# Fitting a helical minibinder to ubiquitin-related modifier 1

A surface that mixes exposed hydrocarbon with acidic side chains sets a binder two chemical tasks at once. It has to cover the nonpolar groups, and it has to offer polar partners to any carboxylates and backbone atoms that it takes away from water. This site on the eukaryotic protein ubiquitin-related modifier 1 posed that problem, with leucine, valine and isoleucine on its strands beside a loop rich in aspartate.

Target sequence: MKLTLEFTGGMELLFQGTKKVSVTLPEKVTTVKTLLPWIRDSLLKSKPDMFMQGDTVRPGVLVLINDADWELEGQLSYELQEGDTIVFISTLHGG

Starting design, an 87-residue minibinder: MEEVRRLYREVLARRELGTRLLKRVKDKEGAGRIQRSLDYQARAIGEAVERFKRENLGDPAAERELLNELRAVNAAFDFLLEKIAEQ

Folding the sequences together gives this model.
């Protein structure tokens, strides 16, 4: 399954400046809940606490699924679809 | 509270601009998805602001977290406005 991932608002700094990437997911990755640890383990090089907290994104990270806020799509339970675009947005300000 | 109010006004201004621009977009299904995101986030952050005023006024750590949340919403709306402009 192929998706597009986008990182913006400062989030791209966790991903070496990458703003947009096309990925091919393993069979086990079927929902956003299973996607997040895969992103953490496959794409992050450091600072996983700036991306995830527990099973979900760090507070203050916004998630869009095909331009819809993920809260409207089921959040962690959203079933990934071929060609989905998922955007992660955060300002990485301390404080 | 000045900065919270300023950033919240910016959220509302971006939502209003997006709503106006979406009326001209030909892809009505895509426009609908963006409109729902603008409306949902504006409502959700507005509720967070009101909760802060009720429960956390004068708490600098809580204010800092709300400011970060407001900045993230404004960044998300800038992203969505860019998507509209690409139409």
């Amino acid at each position: 399954m192929k998706l597009t991932l986008e990182f913006t608002g400062g989030m791209e700094l966790l991903f070496q400046g990458t703003k947009k990437v096309s990925v091919t997911l393993p069979e086990k990755v079927t929902t956003v809940k299973t996607l997040l640890p895969w992103i953490r383990d496959s794409l992050l090089k450091s600072k996983p606490d700036m991306f995830m907290q527990g099973d979900t994104v760090r507070p203050g990270v916004l998630v869009l699924i095909n331009d819809a806020d993920w809260e409207l799509e089921g959040q962690l339970s959203y079933e990934l679809q071929e060609g989905d675009t998922i955007v992660f947005i955060s300002t990485l300000h301390g404080g | 509270m000045e900065e919270v109010r300023r950033l919240y006004r910016e959220v509302l201004a971006r939502r209003e601009l997006g709503t106006r621009l979406l009326k001209r977009v030909k892809d009505k299904e895509g426009a609908g998805r963006i409109q729902r995101s603008l409306d949902y986030q504006a409502r959700a952050i507005g509720e967070a602001v009101e909760r802060f005023k009720r429960e956390n006024l004068g708490d600098p750590a809580a204010e800092r977290e709300l400011l970060n949340e407001l900045r993230a919403v404004n960044a998300a709306f800038d992203f969505l406005l860019e998507k509209i402009a690409e139409q």

All structures and binding outcomes described here were predicted by computation, and none was measured.

At the start, the binder's helix 2 lay along the target's loop from Asn66 to Asp69 and reached Glu71 and Leu72 in the adjoining helix. Binder helix 3 covered the target's strand residues Leu62, Leu64 and Val87. Every substitution below was in the binder, and each variant was built on the best design so far and compared with it.

## Helix 2 and the acidic loop

The first variant changed isoleucine 34 to lysine and tyrosine 40 to lysine, and was predicted to bind more weakly. Ile34 had rested against the target's Asp67, and Tyr40 against its Asp69, Glu71 and Leu72. The variant could not be placed reliably on the target, which suggested that positive charge near acids was not enough by itself.

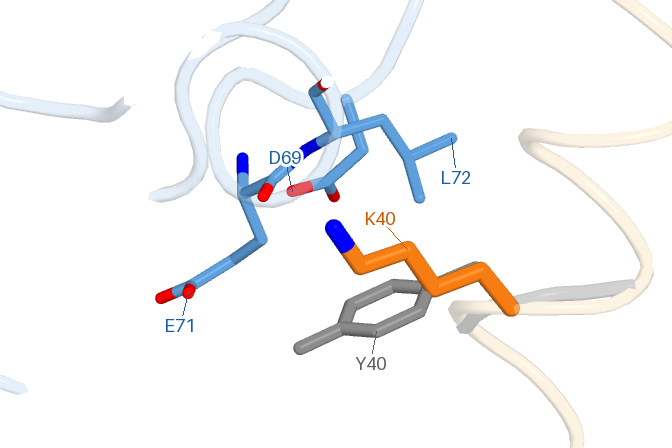
Tyrosine 40 to lysine, laid onto the earlier design's pose, with the old side chain in gray, the new one in orange and target Asp69, Glu71 and Leu72 in blue. Each close-up shows one of several predicted models, with close polar atoms joined by dashes; the text goes by what most predictions agree on, which may be fewer bonds.

Changing tyrosine 40 to arginine and arginine 71 to glutamine also weakened predicted binding. The pair removed the aromatic ring and a helix 3 side chain that had leaned on the target's Thr91 and His93. No dependable binding geometry emerged, and either substitution could have been responsible.

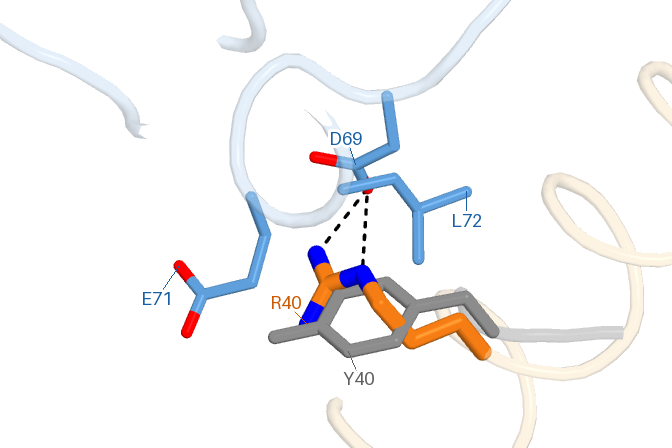
Tyrosine 40 to arginine, beside target Asp69, Glu71 and Leu72.

With glutamine 41 changed to arginine, the binder was predicted to bind far more tightly, and the substitution was carried forward. Gln41 had hydrogen-bonded to the target's Asp69, whereas Arg41 formed a salt bridge with it and also lay against target Leu62. Arginine probably suited this boundary because it carries a charged tip on a long, partly nonpolar stem. Elsewhere, the backbone of binder Asn68 gained a hydrogen bond to target Thr91, while binder Lys83 lost its salt bridge to target Asp67.

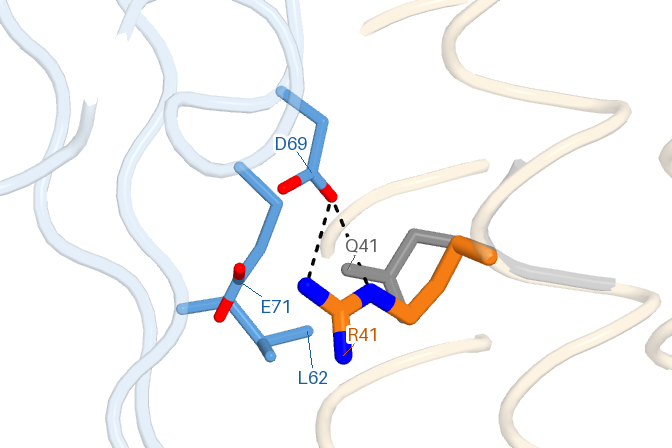
Glutamine 41 to arginine, with target Leu62, Asp69 and Glu71.

Taking arginine 41 to asparagine made the modelled interface deteriorate sharply. Asn41 still hydrogen-bonded to target Asp69, but the short, neutral amide could not form a salt bridge and no longer reached Leu62.

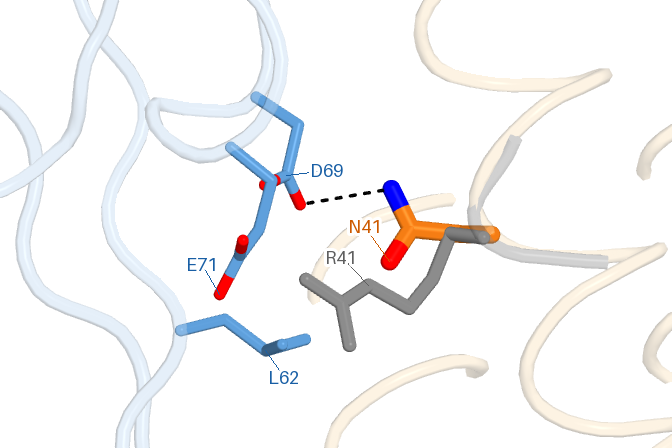
Arginine 41 to asparagine, with target Leu62, Asp69 and Glu71.

A variant combining serine 37 to valine with alanine 72 to methionine was far inferior by the score. Ser37 had hydrogen-bonded to the target backbone at Asp67 and Asp69, and Ala72 had touched target Leu62. Valine has no hydroxyl for such bonds, a plausible cause, but there was no trustworthy model of the complex and methionine may have contributed.

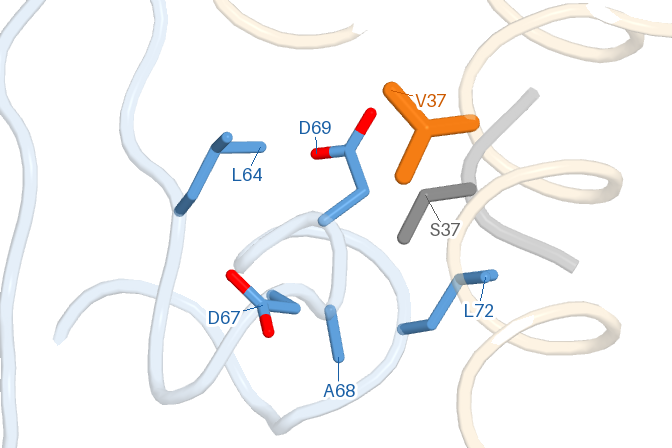
Serine 37 to valine, near target Asp67, Ala68 and Asp69.

Predicted binding was much weaker after changing arginine 41 to phenylalanine. The ring contacted the target's Leu62, Leu64 and Asp69, but the salt bridge vanished, and binder Ser37 and Tyr40 lost some packing. Together with the glutamine and asparagine results, this implied that position 41 benefited from having both reach and charge.

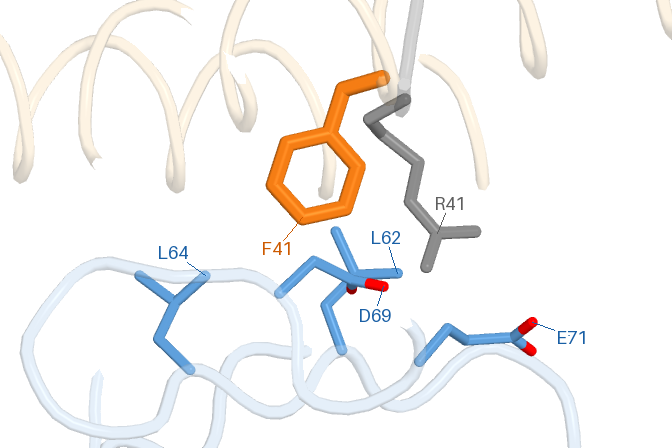
Arginine 41 to phenylalanine, among target Leu62, Leu64, Asp69 and Glu71.

## Across the loop and the strands

Changing serine 37 to threonine and phenylalanine 79 to arginine left predicted binding about the same, and the pair was not kept. Thr37 preserved the hydrogen bonds to the target's loop backbone. Position 79 exchanged packing against target Glu6, Leu64 and Val87 for salt bridges to Glu6 and Asp67, so gains and losses may have balanced.

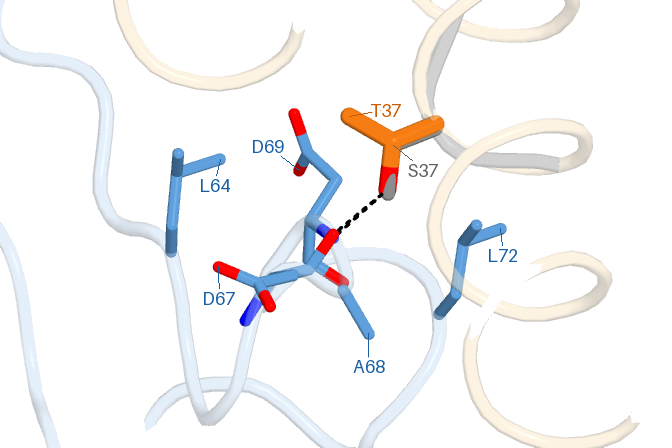
Serine 37 to threonine, near target Asp67, Ala68 and Asp69.

The variant with valine 25 to phenylalanine and valine 73 to isoleucine was inferior by the score. Position 25, in a binder loop, made no lasting target contact in either form, and Ile73 met target Leu62 as valine had. The hydrogen bond from binder Asn68 to target Thr91 disappeared, but the contacts did not show which substitution mattered.

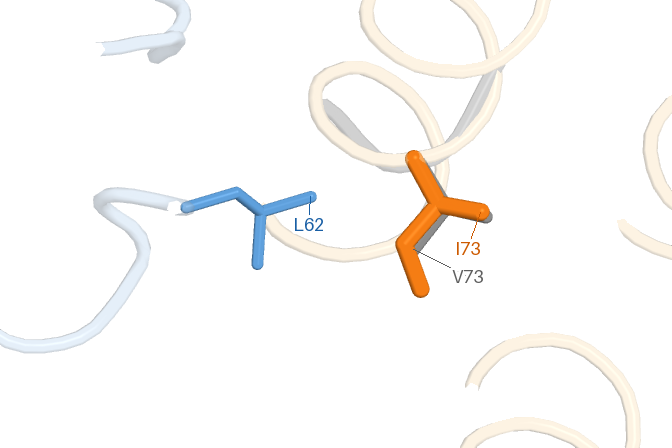
Valine 73 to isoleucine, next to target Leu62.

Changing alanine 44 to lysine and alanine 72 to leucine improved the modelled interface, and both were carried forward. Where Ala44 had made no steady contact, Lys44 formed a salt bridge with target Glu71, which also gained a hydrogen bond from binder Tyr40 and a salt bridge from Arg41. On helix 3, the binder's new Leu72 kept alanine's contact with target Leu62 and extended to Gly60, Ile89 and Ser90. Either charge pairing or fuller nonpolar coverage could explain the gain, since neither substitution was tested alone.

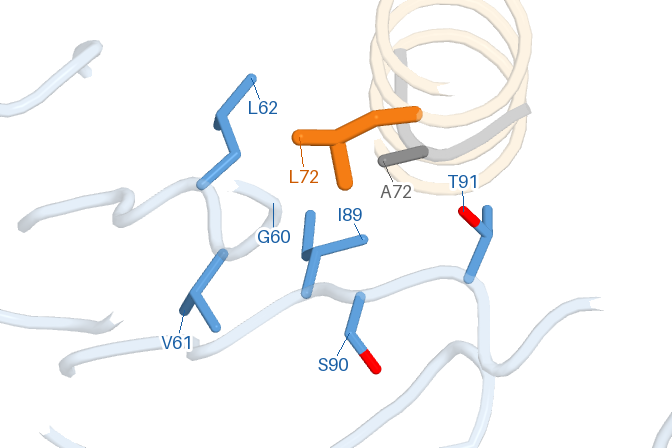
Alanine 72 to leucine, with target Gly60, Leu62, Ile89 and Ser90.

With arginine 33 changed to methionine, the binder was predicted to bind more weakly. Arg33, on helix 2, had hydrogen-bonded to the backbone of target Asn66 and rested on Ala68. Methionine, whose side chain cannot donate that bond, only grazed the loop.

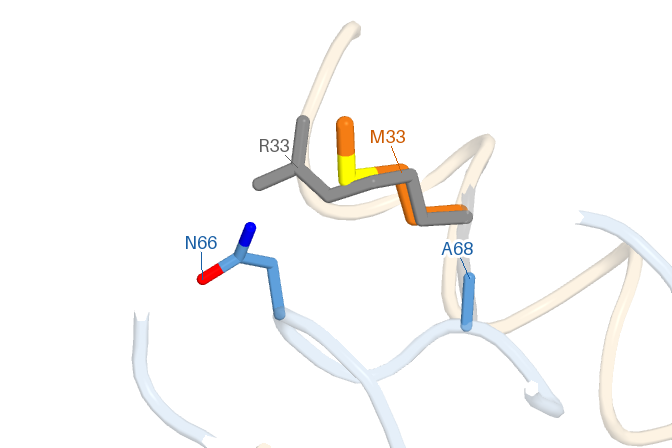
Arginine 33 to methionine, beside target Asn66 and Ala68.

Pairing serine 37 to threonine with phenylalanine 79 to valine gave stronger predicted binding, and this became the best design so far. Thr37 retained the backbone hydrogen bonds and added packing against target Asp69. Phe79 had by then been touching target Leu64, Val87 and Ile89; the smaller Val79 kept only Ile89, while binder Lys83 settled against target Asp67. A less bulky side chain may have let helix 3 sit more comfortably, though its effect was not separated from threonine's.

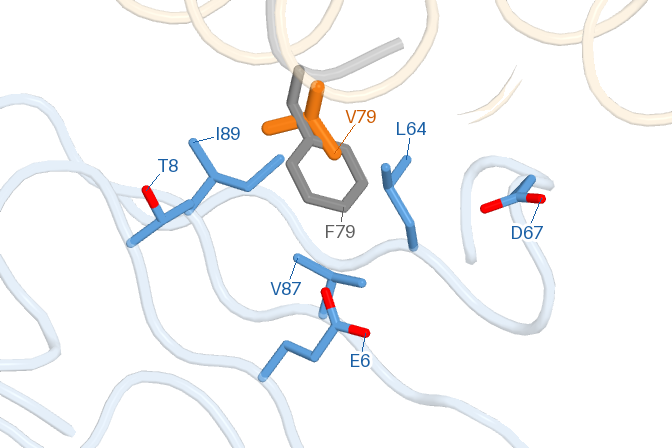
Phenylalanine 79 to valine, with target Leu64, Asp67, Val87 and Ile89.

The modelled interface deteriorated greatly on changing leucine 80 to arginine and lysine 83 to tyrosine. Leu80 had covered target Leu64 and Asp67, and Lys83 had formed a salt bridge with target Glu6. No convincing complex was predicted, perhaps because the pair put a charge over a nonpolar spot while removing one beside an acid.

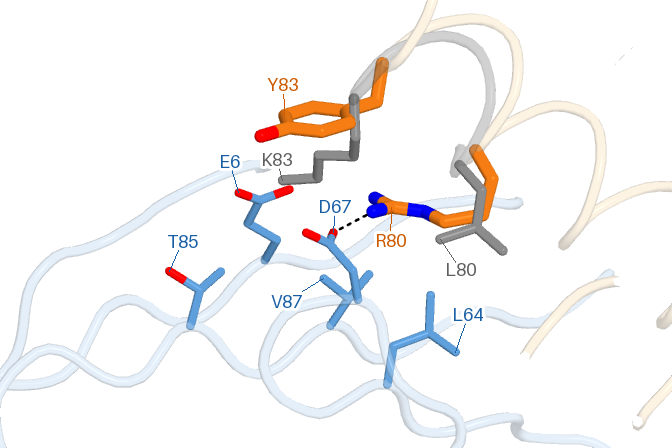
Leucine 80 to arginine and lysine 83 to tyrosine, near target Glu6, Leu64 and Asp67.

Tyrosine 40 to histidine, together with leucine 80 to lysine, made predicted binding much weaker. The binder's placement became uncertain, so new contacts could not be read. Histidine may have been too short to reproduce tyrosine's packing and its hydrogen bond to target Glu71, and lysine may have been a poor cover for target Leu64.

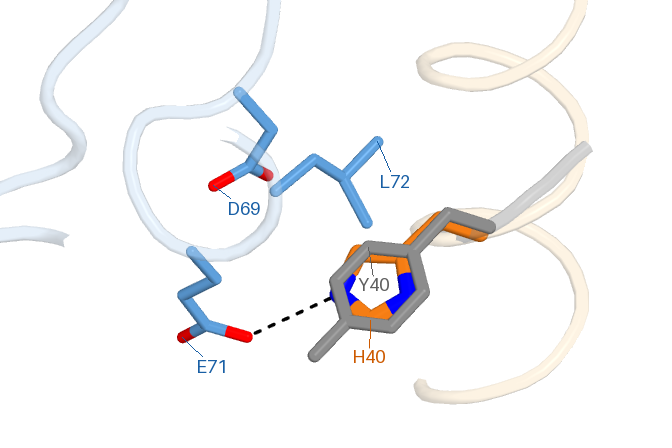
Tyrosine 40 to histidine, beside target Asp69, Glu71 and Leu72.

## The edge and face of helix 2

Changing arginine 36 to valine produced a variant that was inferior by the score. Both side chains merely brushed the target's Leu72, so the contacts did not explain the result. Lost positive charge or valine's lower preference for helices might have played a part.

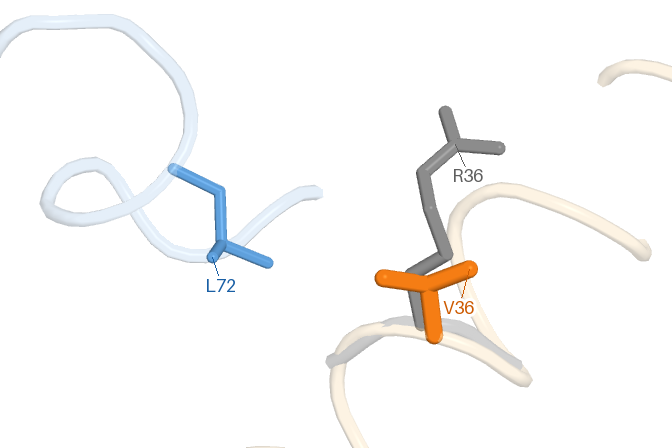
Arginine 36 to valine, near target Leu72.

A variant carrying threonine 37 to methionine and lysine 44 to asparagine was predicted to bind far more weakly. Met37 touched target Leu64 and Asp69 but gave up the backbone hydrogen bonds, while Asn44 lost the salt bridge to target Glu71. Each substitution removed a polar anchor, and their separate costs were unknown.

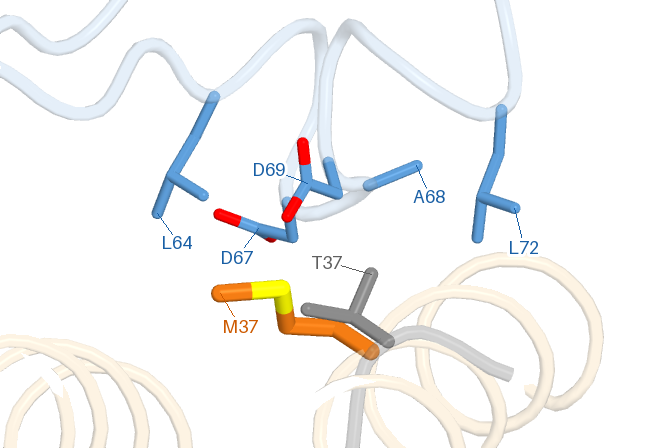
Threonine 37 to methionine, with target Leu64, Asp67 and Asp69.

Predicted binding was also far weaker with arginine 33 to valine and tyrosine 40 to aspartate. The model found no reliable arrangement for the complex. Valine could not replace arginine's hydrogen bond to target Asn66, and aspartate would probably have been repelled by target Asp69 and Glu71.

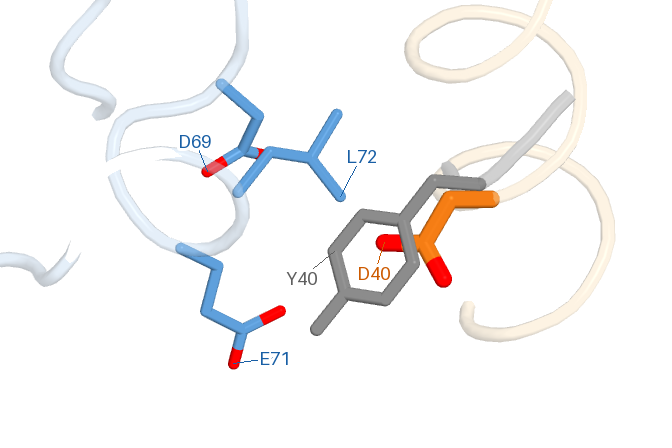
Tyrosine 40 to aspartate, beside target Asp69, Glu71 and Leu72.

On its own, threonine 37 to tryptophan made the modelled interface deteriorate severely, leaving no well-defined docking position. Threonine had fitted closely against the target backbone at Asp67 and Asp69. The large indole lacks its hydroxyl and probably did not fit that space.

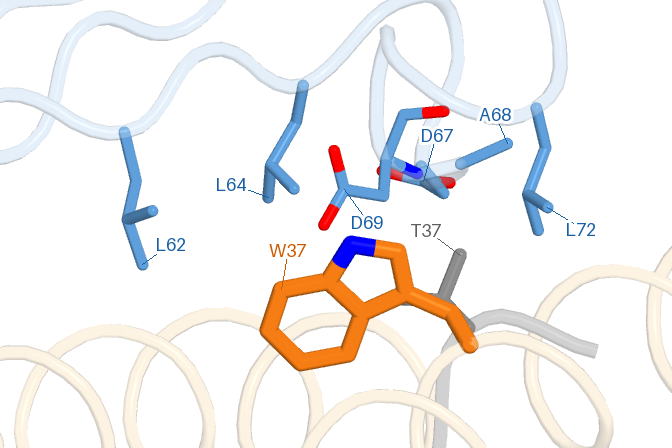
Threonine 37 to tryptophan, among target Leu62, Leu64, Asp67 and Asp69.

## The whole interface

The best design overall combined serine 37 to threonine, glutamine 41 to arginine, alanine 44 to lysine, alanine 72 to leucine and phenylalanine 79 to valine. It was predicted to bind far more tightly than the start, and its interface was modelled with confidence.

Final sequence: MEEVRRLYREVLARRELGTRLLKRVKDKEGAGRIQRTLDYRARKIGEAVERFKRENLGDPAAERELLNELRLVNAAFDVLLEKIAEQ

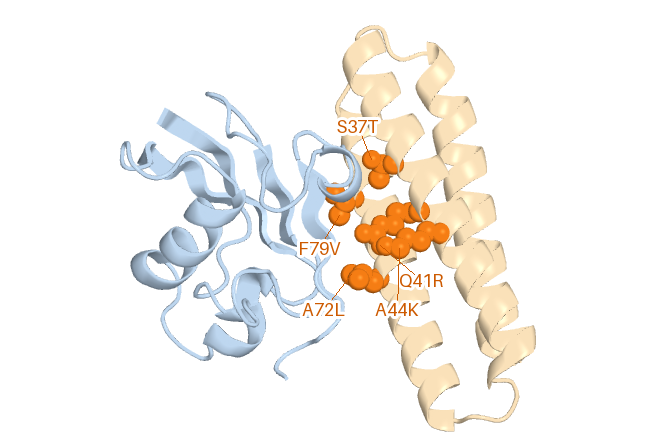
The final complex, with the target in pale blue, the binder in pale orange and side chains that differ from the start as orange spheres.

On binder helix 2, the predictions favored precisely placed polar groups. The clearest case was Arg41, which joined the target's Asp69 and Glu71 to a nonpolar contact with Leu62. Around it, the preferred designs had a small hydroxyl side chain at 37 for the target's loop backbone, arginine at 33 for the backbone of Asn66, and tyrosine at 40 and lysine at 44 for Glu71. Arginine was also preferred to valine at 36.

On binder helix 3, the favored design covered the target's Leu62, Leu64 and Ile89 with aliphatic side chains at 72, 76, 79 and 80, with binder Lys83 meeting target Glu6. This evidence was less direct, because all substitutions there came as part of a pair.

The predictions argued against bulky or nonpolar residues at binder position 37, neutral ones at 41 and nonpolar ones at 33. Paired substitutions also cautioned against replacing Tyr40 or putting a positive charge at 80. Added positive charge appeared useful where it could reach a target carboxylate while leaving the existing packing largely intact.